# Side-chain changes in an antibody Fv designed against an MD-2-related protein

The target is an MD-2-related lipid-recognition domain-containing protein from Araneoidea.

Target sequence: MYLKALFFALVINYAASEQVPFVPCKGQSAVLSVAITPCNSKQIEGWKTCLLPHESRVRVEAAVLAPFSASQLEVVASANLNGHTIPLPNSGSNPCLENITPGCPVKEDRMYIFTFHFDVLKYYPSGRMQILFLVRDKKSKRNIGCVKLPVVIRGH

Starting Fv: VH: EVQLVESGAEVKKPGASVKVSCKASGYTFTDSLITWVRQAPGQGLEWMGWIYPLLAVTNYAQRLQGRVTMTTDTSTSTAYMELRSLRSDDTAVYYCARLNFEKVKGRNLTLAPWGQGTLVTVSS VL: DIQMTQSPSSLSASVGDRVTITCRASQSIRTSVNWYQQKPGKAPKLLISAASNLQSGVPSRFSGSGSGTDFTLTISSLQPDDFATYYCQQGGIMPLTFGQGTKLEIK

Co-folded model of the target and the binder:
């Protein structure tokens, strides 16, 4: 992992970026990798799972091979807790503003890095949760990329 | 015509590092991922990871995390794979291959063409 | 990760025989299976993409079929040039995974 901007990652407990497994959404996924920063991972039921403290800000970076060209995109973001789905605050946002490298429009068969931030609010229950991140064409509602990420929320 | 040409065979001792090169021609180097795959003698194919040259984004097989680094030099259209802390079970032929996206119902990722392979022998 | 299981692991056949090699995915990957041929000392060569799409320059005696979890590579009339190891690979979901290979030998 080349987070050289964080090269002062002191031995004193700064969590590093980690590549993690992910669950593709319905159908086959255009997503080629996911990295989470910070991630203090553990193996949980055969999955490398990030442990995310309350009151932390988490960066999720997804490498996506665009399945078609699109210029107007939207984010769908939610959490699933025991079968119950809750929309996340960044749902409905325009990722073209600051969340896509190198930027919009996305072109078919080109790779893009989608960056999402997730704030682990203090009232989120501790325990397992699955986070959905989806980017889709705003007009057609066709998915550009979609992942489900199992994570664990924990106290300090 | 698309071609990938790898560097020559190497003999290494345990604990050393090796860096294999893969020079691409016949396409726009930054448009496609380069994938690395290795094959131990008499064994099957093991995916090692890929690099996207345009953004220098990588993804590595979990078993190799911490020991492998993939890089590119876009001015020479060359990809590199470095494997550190070599062990005898790292003896293998190392291939680079271009990763292609095929649009069918759903998605399909293929590897073509392949480099000719680089034998790396790790022995005491 | 999606496991790809090939069978048989090896096969002896004569020139002119019809040969069938199978590959099973641990979960559905629709038609996202590719077939490679590898001769000793050579790199793998893509023969068939997306279960049934024959690559340019590959003889028409090669064919592929299947969807979901079960896939087949068929050589209709085996030729001397076809003795090699064959690999299936799923290309639908990262990470990419290969079958263990099927060695096709002359009887």
């Amino acid at each position: 992992m080349y987070l050289k901007a964080l090269f002062f990652a002191l031995v004193i407990n700064y969590a590093a970026s980690e590549q993690v497994p992910f669950v593709p959404c319905k159908g086959q996924s255009a997503v080629l990798s996911v990295a989470i920063t910070p991630c203090n991972s553990k193996q949980i039921e055969g999955w490398k799972t990030c442990l995310l403290p309350h009151e932390s800000r988490v960066r999720v970076e997804a490498a996506v091979l665009a399945p078609f060209s699109a210029s107007q995109l939207e984010v769908v973001a939610s959490a699933n807790l025991n079968g119950h789905t809750i929309p996340l605050p960044n749902s409905g946002s325009n990722p073209c503003l600051e969340n896509i490298t190198p930027g919009c429009p996305v072109k078919e068969d080109r790779m893009y890095i989608f960056t999402f931030h997730f704030d682990v609010l203090k009232y989120y229950p501790s325990g397992r949760m699955q986070i959905l991140f989806l980017v889709r064409d705003k007009k057609s509602k066709r998915n550009i990329g979609c992942v489900k990420l199992p994570v664990v929320i924990r106290g300090h | 015509e698309v071609q990938l040409v790898e560097s020559g065979a190497e003999v290494k001792k345990p604990g050393a590092s090796v860096k294999v090169s893969c020079k691409a021609s016949g396409y726009t180097f930054t448009d496609s991922l380069i994938t690395w795959v290795r094959q131990a003698p008499g064994q099957g194919l093991e995916w090692m990871g890929w690099i996207y040259p345009l953004l220098a984004v990588t993804n590595y097989a979990q078993r190799l995390q911490g020991r492998v680094t993939m890089t590119t030099d876009t001015s020479t259209s060359t990809a590199y794979m470095e494997l550190r802390s070599l062990r005898s079970d790292d003896t293998a032929v190392y291939y680079c291959a271009r990763l292609n996206f095929e649009k069918v119902k759903g998605r399909n990722l293929t590897l073509a063409p392949w480099g000719q392979g680089t034998l790396v022998t790790v022995s005491s | 990760d999606i496991q790809m299981t090939q069978s048989p692991s090896s096969l002896s056949a004569s020139v002119g025989d019809r040969v069938t090699i199978t590959c099973r995915a641990s979960q559905s990957i629709r038609t996202s299976v590719n077939w490679y041929q590898q001769k000793p000392g050579k790199a793998p060569k893509l023969l068939i993409s997306a279960a049934s799409n024959l690559q340019s320059g590959v003889p028409s005696r090669f064919s592929g079929s299947g969807s979901g979890t079960d896939f087949t590579l068929t050589i209709s009339s085996l030729q001397p040039d076809d003795f090699a190891t064959y690999y299936c690979q799923q290309g639908g979901i990262m990470p990419l995974t290969f079958g263990q290979g099927t060695k096709l030998e002359i009887k």

Binding has not been measured, and every structure and effect described here is a computational prediction.

## 1. Changes at H:52, H:55, H:59 and H:107

The binder's heavy chain is changed by Y to W at position 52, L to E at position 55, N to E at position 59 and R to K at position 107. What follows for predicted binding is a large impairment. (Each chain is numbered sequentially; H: and L: mark the binder's heavy and light chains, and target residues have no prefix.)

In the starting design, H:Y52 lies against M111 and hydrogen-bonds to its backbone, H:L55 meets T101 and I113, and H:N59 meets S33. H:R107 rests on A30 and L65, with a hydrogen bond to the L65 backbone. The variant cannot be placed reliably on the target. A glutamate beside the nonpolar I113 may be costly, but no single change can be blamed. The starting design remains the baseline, the best design so far.

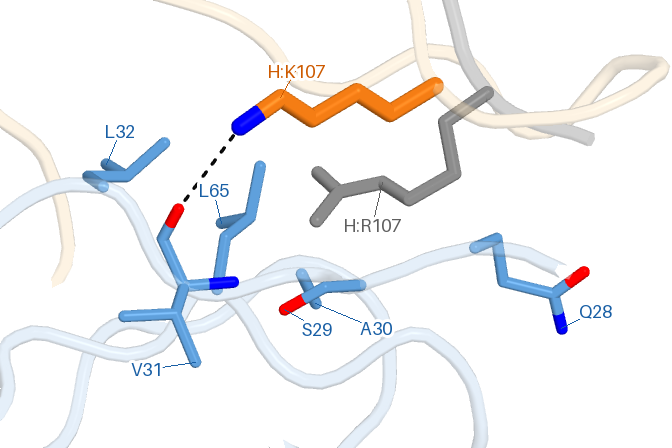
R to K at position H:107, with the old side chain in gray, the new one in orange and target residues including S29, A30 and L65 in blue. These views use one predicted model apiece and draw its polar contacts as dashes; some don't hold up in repeat predictions, and the text doesn't count them.

## 2. Change at L:30

R to N at position L:30 in the binder leaves predicted binding to the target essentially as is. Neither side chain holds a steady contact with the target from this CDR-L1 position, which probably explains why the positive charge is dispensable. The baseline is unchanged.

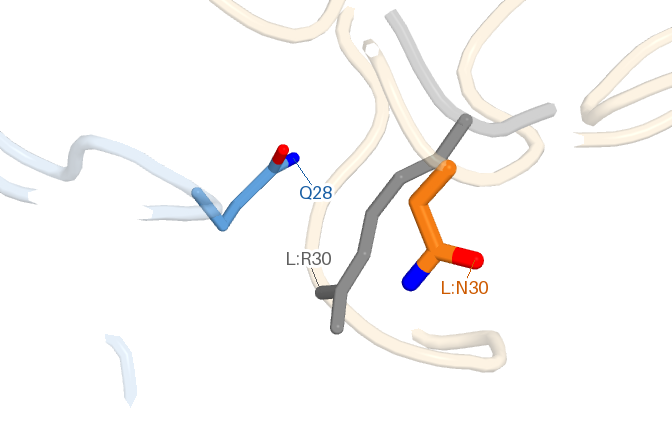
R to N at position L:30, shown with target residue Q28.

## 3. Change at H:57

The V to G substitution at position H:57 greatly reduces predicted affinity for the target. In the baseline, H:V57 of CDR-H2 sits against I113 on a target strand, whereas the glycine variant has no dependable binding geometry. Glycine removes the nonpolar side chain and frees the backbone, and either effect could unsettle the loop. Valine is retained.

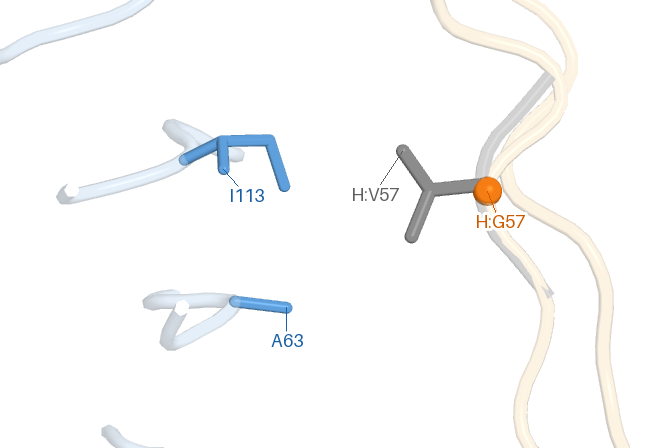
V to G at position H:57, with the variant laid onto the baseline's pose beside target residues A63 and I113.

## 4. Change at H:59

The binder is changed by N to Q at position H:59, and the predicted consequence is impaired binding. H:N59, in CDR-H2, contacts S33. Glutamine carries the same amide one methylene further out, keeping S33 and also reaching Q19. These contacts do not explain the loss, though they show that touching more of the target need not help. Asparagine stays.

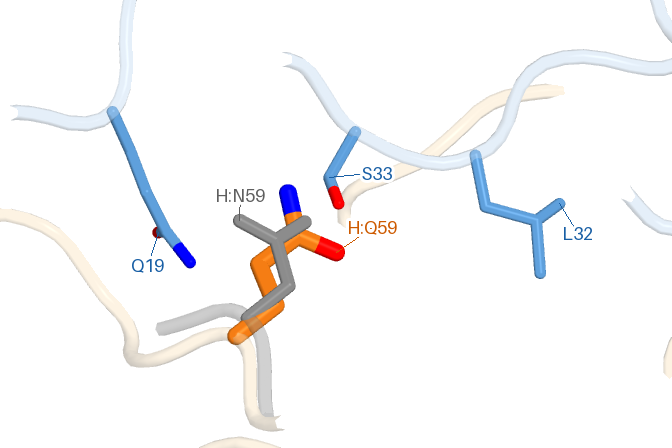
N to Q at position H:59, shown with target residues Q19, L32 and S33.

## 5. Change at L:32

S to L at position L:32 leaves modelled binding about where it was. The larger, nonpolar side chain finds no lasting partner on the target, just as serine finds none in this part of CDR-L1. A hydrogen bond appears between the H:R107 backbone and S29, without evident benefit. The change is not carried forward.

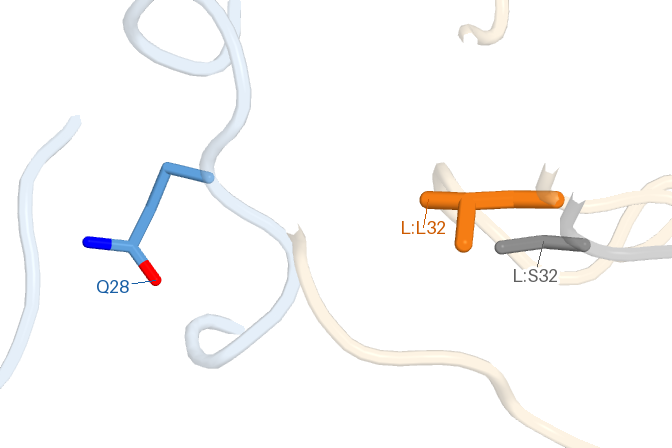
S to L at position L:32, shown with target residue Q28.

## 6. Change at H:101

The F to Y substitution at position H:101 is roughly neutral with respect to predicted affinity. In CDR-H3, H:F101 lies against L65 and D109, while tyrosine lies against L65 and P67. Elsewhere, H:V57 reaches M111 and H:N59 hydrogen-bonds to Q19. Either ring covers L65, and the added hydroxyl appears to offer little. The baseline keeps phenylalanine.

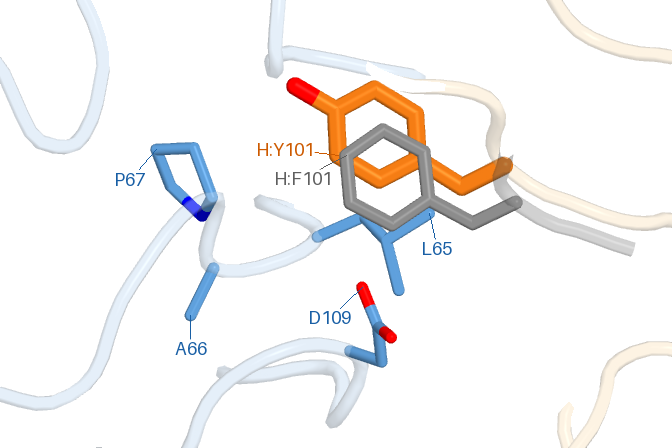
F to Y at position H:101, shown with target residues L65, P67 and D109.

## 7. Changes at H:52, H:59, H:106 and H:109

The binder is changed by Y to V at position H:52, N to T at position H:59, G to R at position H:106 and L to I at position H:109. What follows is a severe impairment of computed binding.

No trustworthy arrangement of the complex emerges. In the baseline, H:G106 has no regular target contact and H:L109 only grazes L32 and L65, whereas H:Y52 and H:N59 engage M111 and S33. A valine side chain cannot reproduce the tyrosine's hydrogen bond to the M111 backbone, a plausible cause that this variant does not isolate. All four changes are discarded.

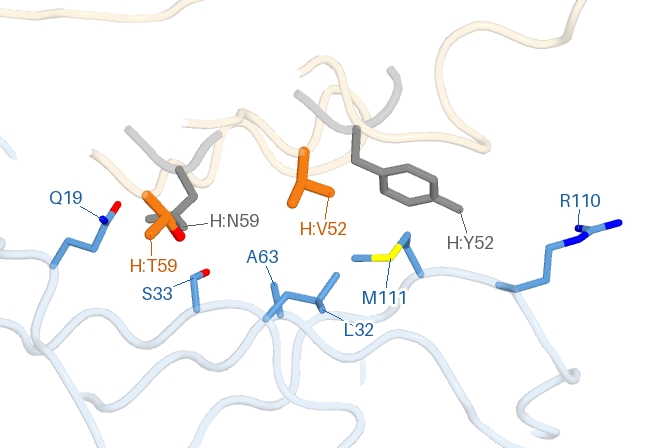
N to T at position H:59 and Y to V at position H:52, with target residues including Q19, S33 and M111.

## 8. Change at L:93

I to L at position L:93 makes no appreciable difference to expected binding. The isoleucine in CDR-L3 has no consistent target contact, and its isomer leucine reaches P24. This small nonpolar contact is apparently too modest to matter, and the baseline stands.

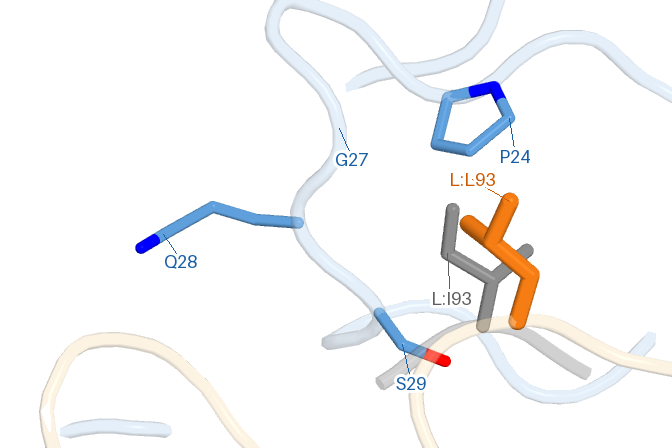
I to L at position L:93, shown with target residues P24, G27, Q28 and S29.

## 9. Change at H:107

The R to T substitution at position H:107 greatly enhances predicted affinity for the target. The arginine in CDR-H3 stretches over A30 and L65 and hydrogen-bonds to the L65 backbone. Threonine gives all this up and merely brushes S29.

The gains are elsewhere: H:F101 now reaches A30, H:V57 meets M111, and H:N59 hydrogen-bonds to Q19. The latter two also arise in the neutral variant 6, so they are unlikely to suffice. One reading is that the long, charged arginine occupies a nonpolar patch better served by H:F101. This variant becomes the baseline.

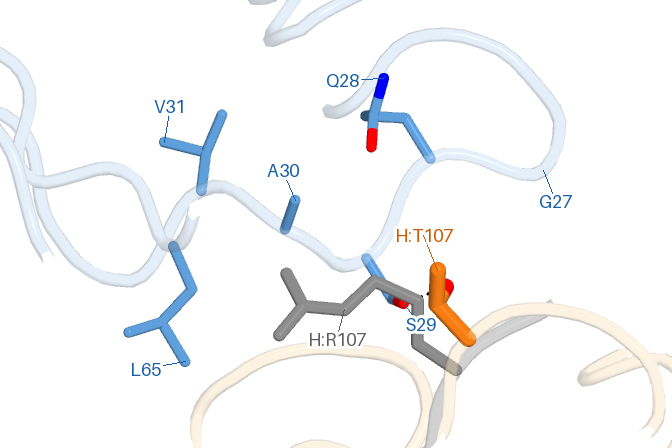
R to T at position H:107, with target residues including S29, A30 and L65.

## 10. Change at L:30

The binder is changed by R to Y at position L:30, with no net effect on predicted binding. In the new baseline, L:R30 makes glancing contact with G27, and the tyrosine settles on nothing in the target. H:T107 gains a hydrogen bond to the S29 backbone, but no advantage results and the change is dropped.

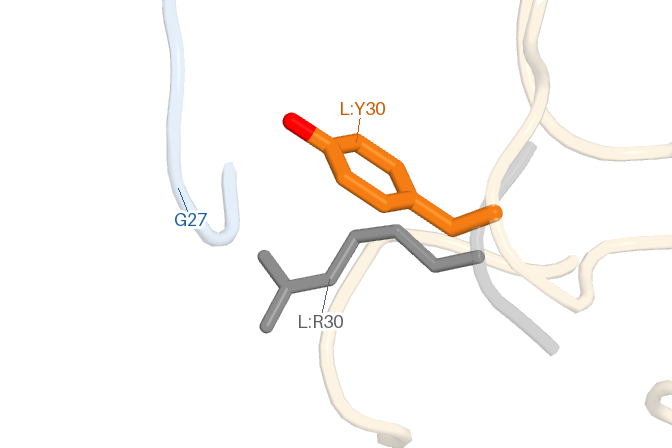
R to Y at position L:30, shown with target residue G27.

## 11. Change at L:30

R to H at position L:30 leaves computed binding much as it is. Histidine, like tyrosine, loses the faint contact with G27, and the bond from H:T107 to the S29 backbone appears again. Such different side chains are probably interchangeable because the position lies at the rim of the interface. Arginine remains in the baseline.

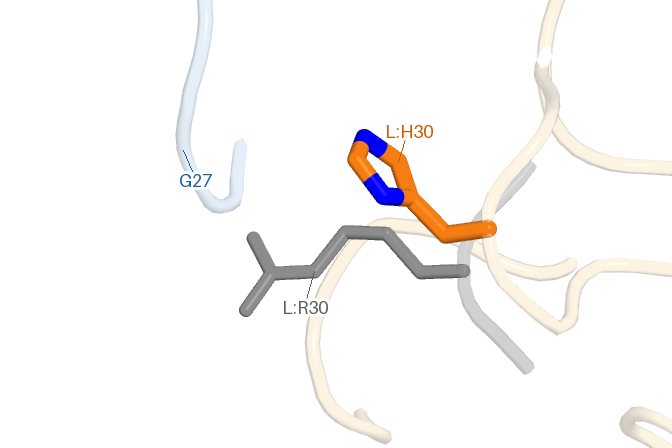
R to H at position L:30, shown with target residue G27.

## 12. Change at H:101

The F to V substitution at position H:101 reduces predicted affinity for the target. The baseline's phenylalanine spans A30, L65, P67 and D109, of which valine keeps only D109. Nearby, H:K103 gains a hydrogen bond to the P67 backbone but no longer lies against E108. Valine, short and branched close to the backbone, seems unable to reach the nonpolar patch. It is not adopted.

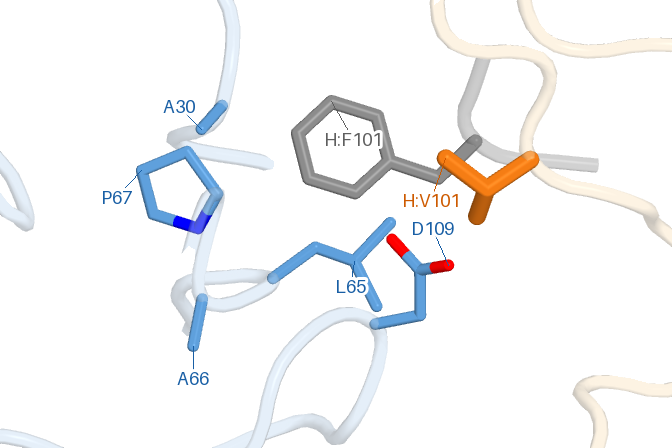
F to V at position H:101, shown with target residues A30, L65, P67 and D109.

## 13. Changes at H:52, H:55, H:59 and H:99

The binder is changed by Y to R at position H:52, L to Y at position H:55, N to L at position H:59 and L to T at position H:99. What follows for modelled binding is a large impairment.

The Fv adopts a different pose. H:R52 meets F22 and L32 in place of the tyrosine's hold on M111, and H:Y55 lies against F22, V23, P24 and W47 where leucine met P102. H:L59 only skims L65, without the asparagine's bond to Q19 or its contact with S33. Neither residue at H:99 engages the target steadily. The new contacts appear to be a poor exchange for the original CDR-H2 footing, although the changes cannot be judged separately. The baseline is kept.

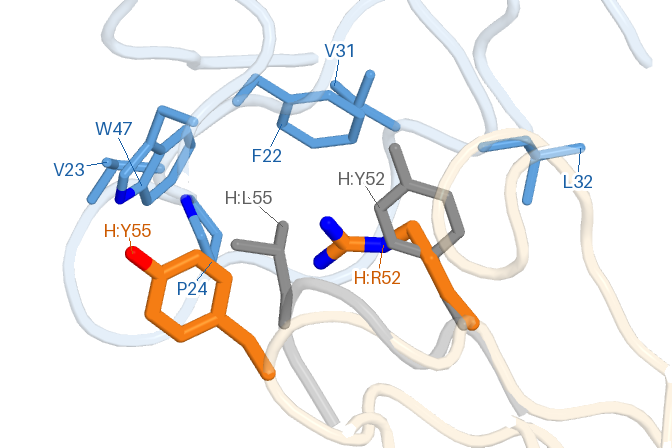
L to Y at position H:55 and Y to R at position H:52, with the baseline binder laid onto the variant's pose beside target residues including F22, P24, L32 and W47.

## 14. Change at L:92

G to Y at position L:92 in the binder strengthens predicted binding to the target. Glycine in CDR-L3 has only a marginal contact with Q28, whereas tyrosine rests against P24, and aromatic rings generally pair well with proline. In addition, L:I93 reaches F22, the H:K103 backbone hydrogen-bonds to Q28, and H:T107 bonds to the S29 backbone.

Neither that last bond nor a contact with P24 was enough in earlier variants, so the benefit may come from a broader fit along this target loop. L:Y92 joins H:T107 in the baseline.

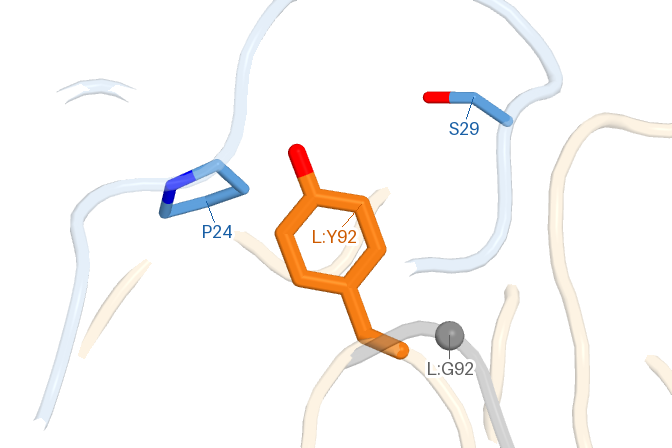
G to Y at position L:92, shown with target residues P24 and S29.

## 15. Changes at H:33, H:58, H:101 and H:109

The combined substitutions L to M at position H:33, T to L at position H:58, F to Y at position H:101 and L to I at position H:109 sharply reduce expected affinity.

In the baseline, H:L33 of CDR-H1 sits among L32, L65 and M111, and H:F101 covers A30, L65 and P67. H:T58 lightly touches Q19, as H:L109 does L32 and L65. The variant's placement is too uncertain for new contacts to be read. Tyrosine at H:101 was tolerated alone in an earlier baseline, which hints at the other changes or their combination as the cause. None is retained.

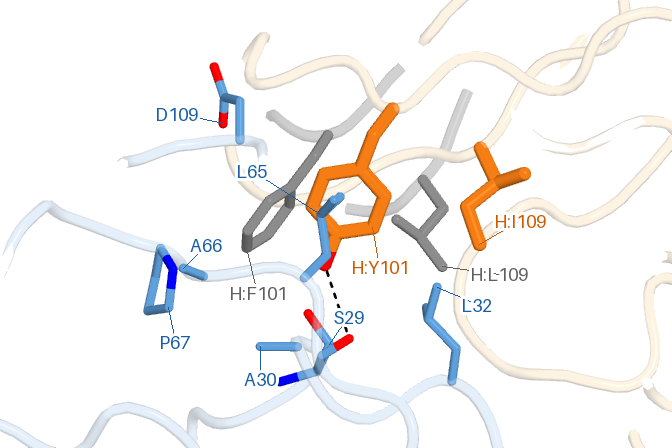
F to Y at position H:101 and L to I at position H:109, with target residues including A30, L32, L65 and P67.

## 16. Changes at H:33, H:101, H:108 and L:30

The binder is changed by L to V at position H:33, F to L at position H:101, N to S at position H:108 and R to Y at position L:30. What follows for predicted binding is enhancement.

H:V33 keeps only a light touch on L32, L65 and M111. H:L101 preserves the phenylalanine's coverage of A30, L65 and P67 and adds S29, suggesting that reach matters more here than aromaticity. H:108 has no stable target contact before or after. L:Y30 now lies along K26 and G27, which it does not do in variant 10, so its role seems to depend on its surroundings.

Elsewhere, H:D31 meets R110, H:L55 meets I113 and H:L99 meets L32. The hydrogen bonds from H:K103 to Q28 and from H:T107 to S29 are lost, as is the contact of H:T107 with A30. The gain belongs to the four changes as a group, and all are carried forward.

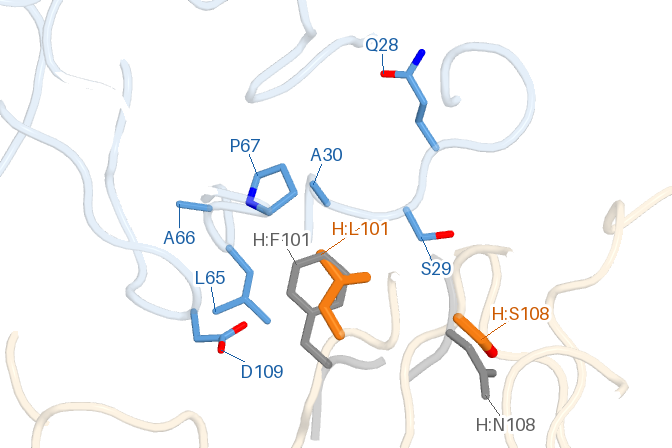
F to L at position H:101 and N to S at position H:108, with target residues including S29, A30, L65 and P67.

## The final design and the target's preferences

Variant 16 is the best design overall, with a confidently modelled interface and far better predicted binding than the starting Fv. It differs from the start by H:V33, H:L101, H:T107, H:S108, L:Y30 and L:Y92.

Final Fv: VH: EVQLVESGAEVKKPGASVKVSCKASGYTFTDSVITWVRQAPGQGLEWMGWIYPLLAVTNYAQRLQGRVTMTTDTSTSTAYMELRSLRSDDTAVYYCARLNLEKVKGTSLTLAPWGQGTLVTVSS VL: DIQMTQSPSSLSASVGDRVTITCRASQSIYTSVNWYQQKPGKAPKLLISAASNLQSGVPSRFSGSGSGTDFTLTISSLQPDDFATYYCQQGYIMPLTFGQGTKLEIK

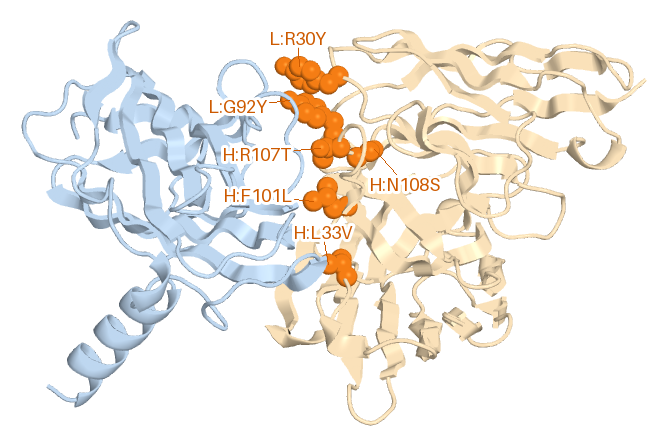
The whole final complex, with the target in pale blue, the binder in pale orange and the side chains that differ from the start as orange spheres.

On the target's strands, the predictions favor keeping CDR-H2 as it starts. Aromatic H:W50 covers L32, S33 and M111, H:Y52 bonds to the M111 backbone, and nonpolar H:L55 and H:V57 lie against I113. The short amide of H:N59 touches S33 and bonds to Q19. Around this core, complementary charges form salt bridges, H:D31 with R110 and H:K103 with E108 and D109, although these two positions and H:50 are never varied.

In CDR-H3, the predictions favor a hydrophobic side chain at H:101 long enough to cover A30, L65 and P67, together with a small, uncharged threonine at H:107. In the light chain they favor tyrosine at L:92 against P24, while the single changes at L:30, L:32 and L:93 make little difference. They disfavor glycine at H:57, glutamine at H:59, valine at H:101 and arginine at H:107. Replacing several CDR-H2 contact residues at once also looks risky, since every such variant is predicted to bind far more weakly.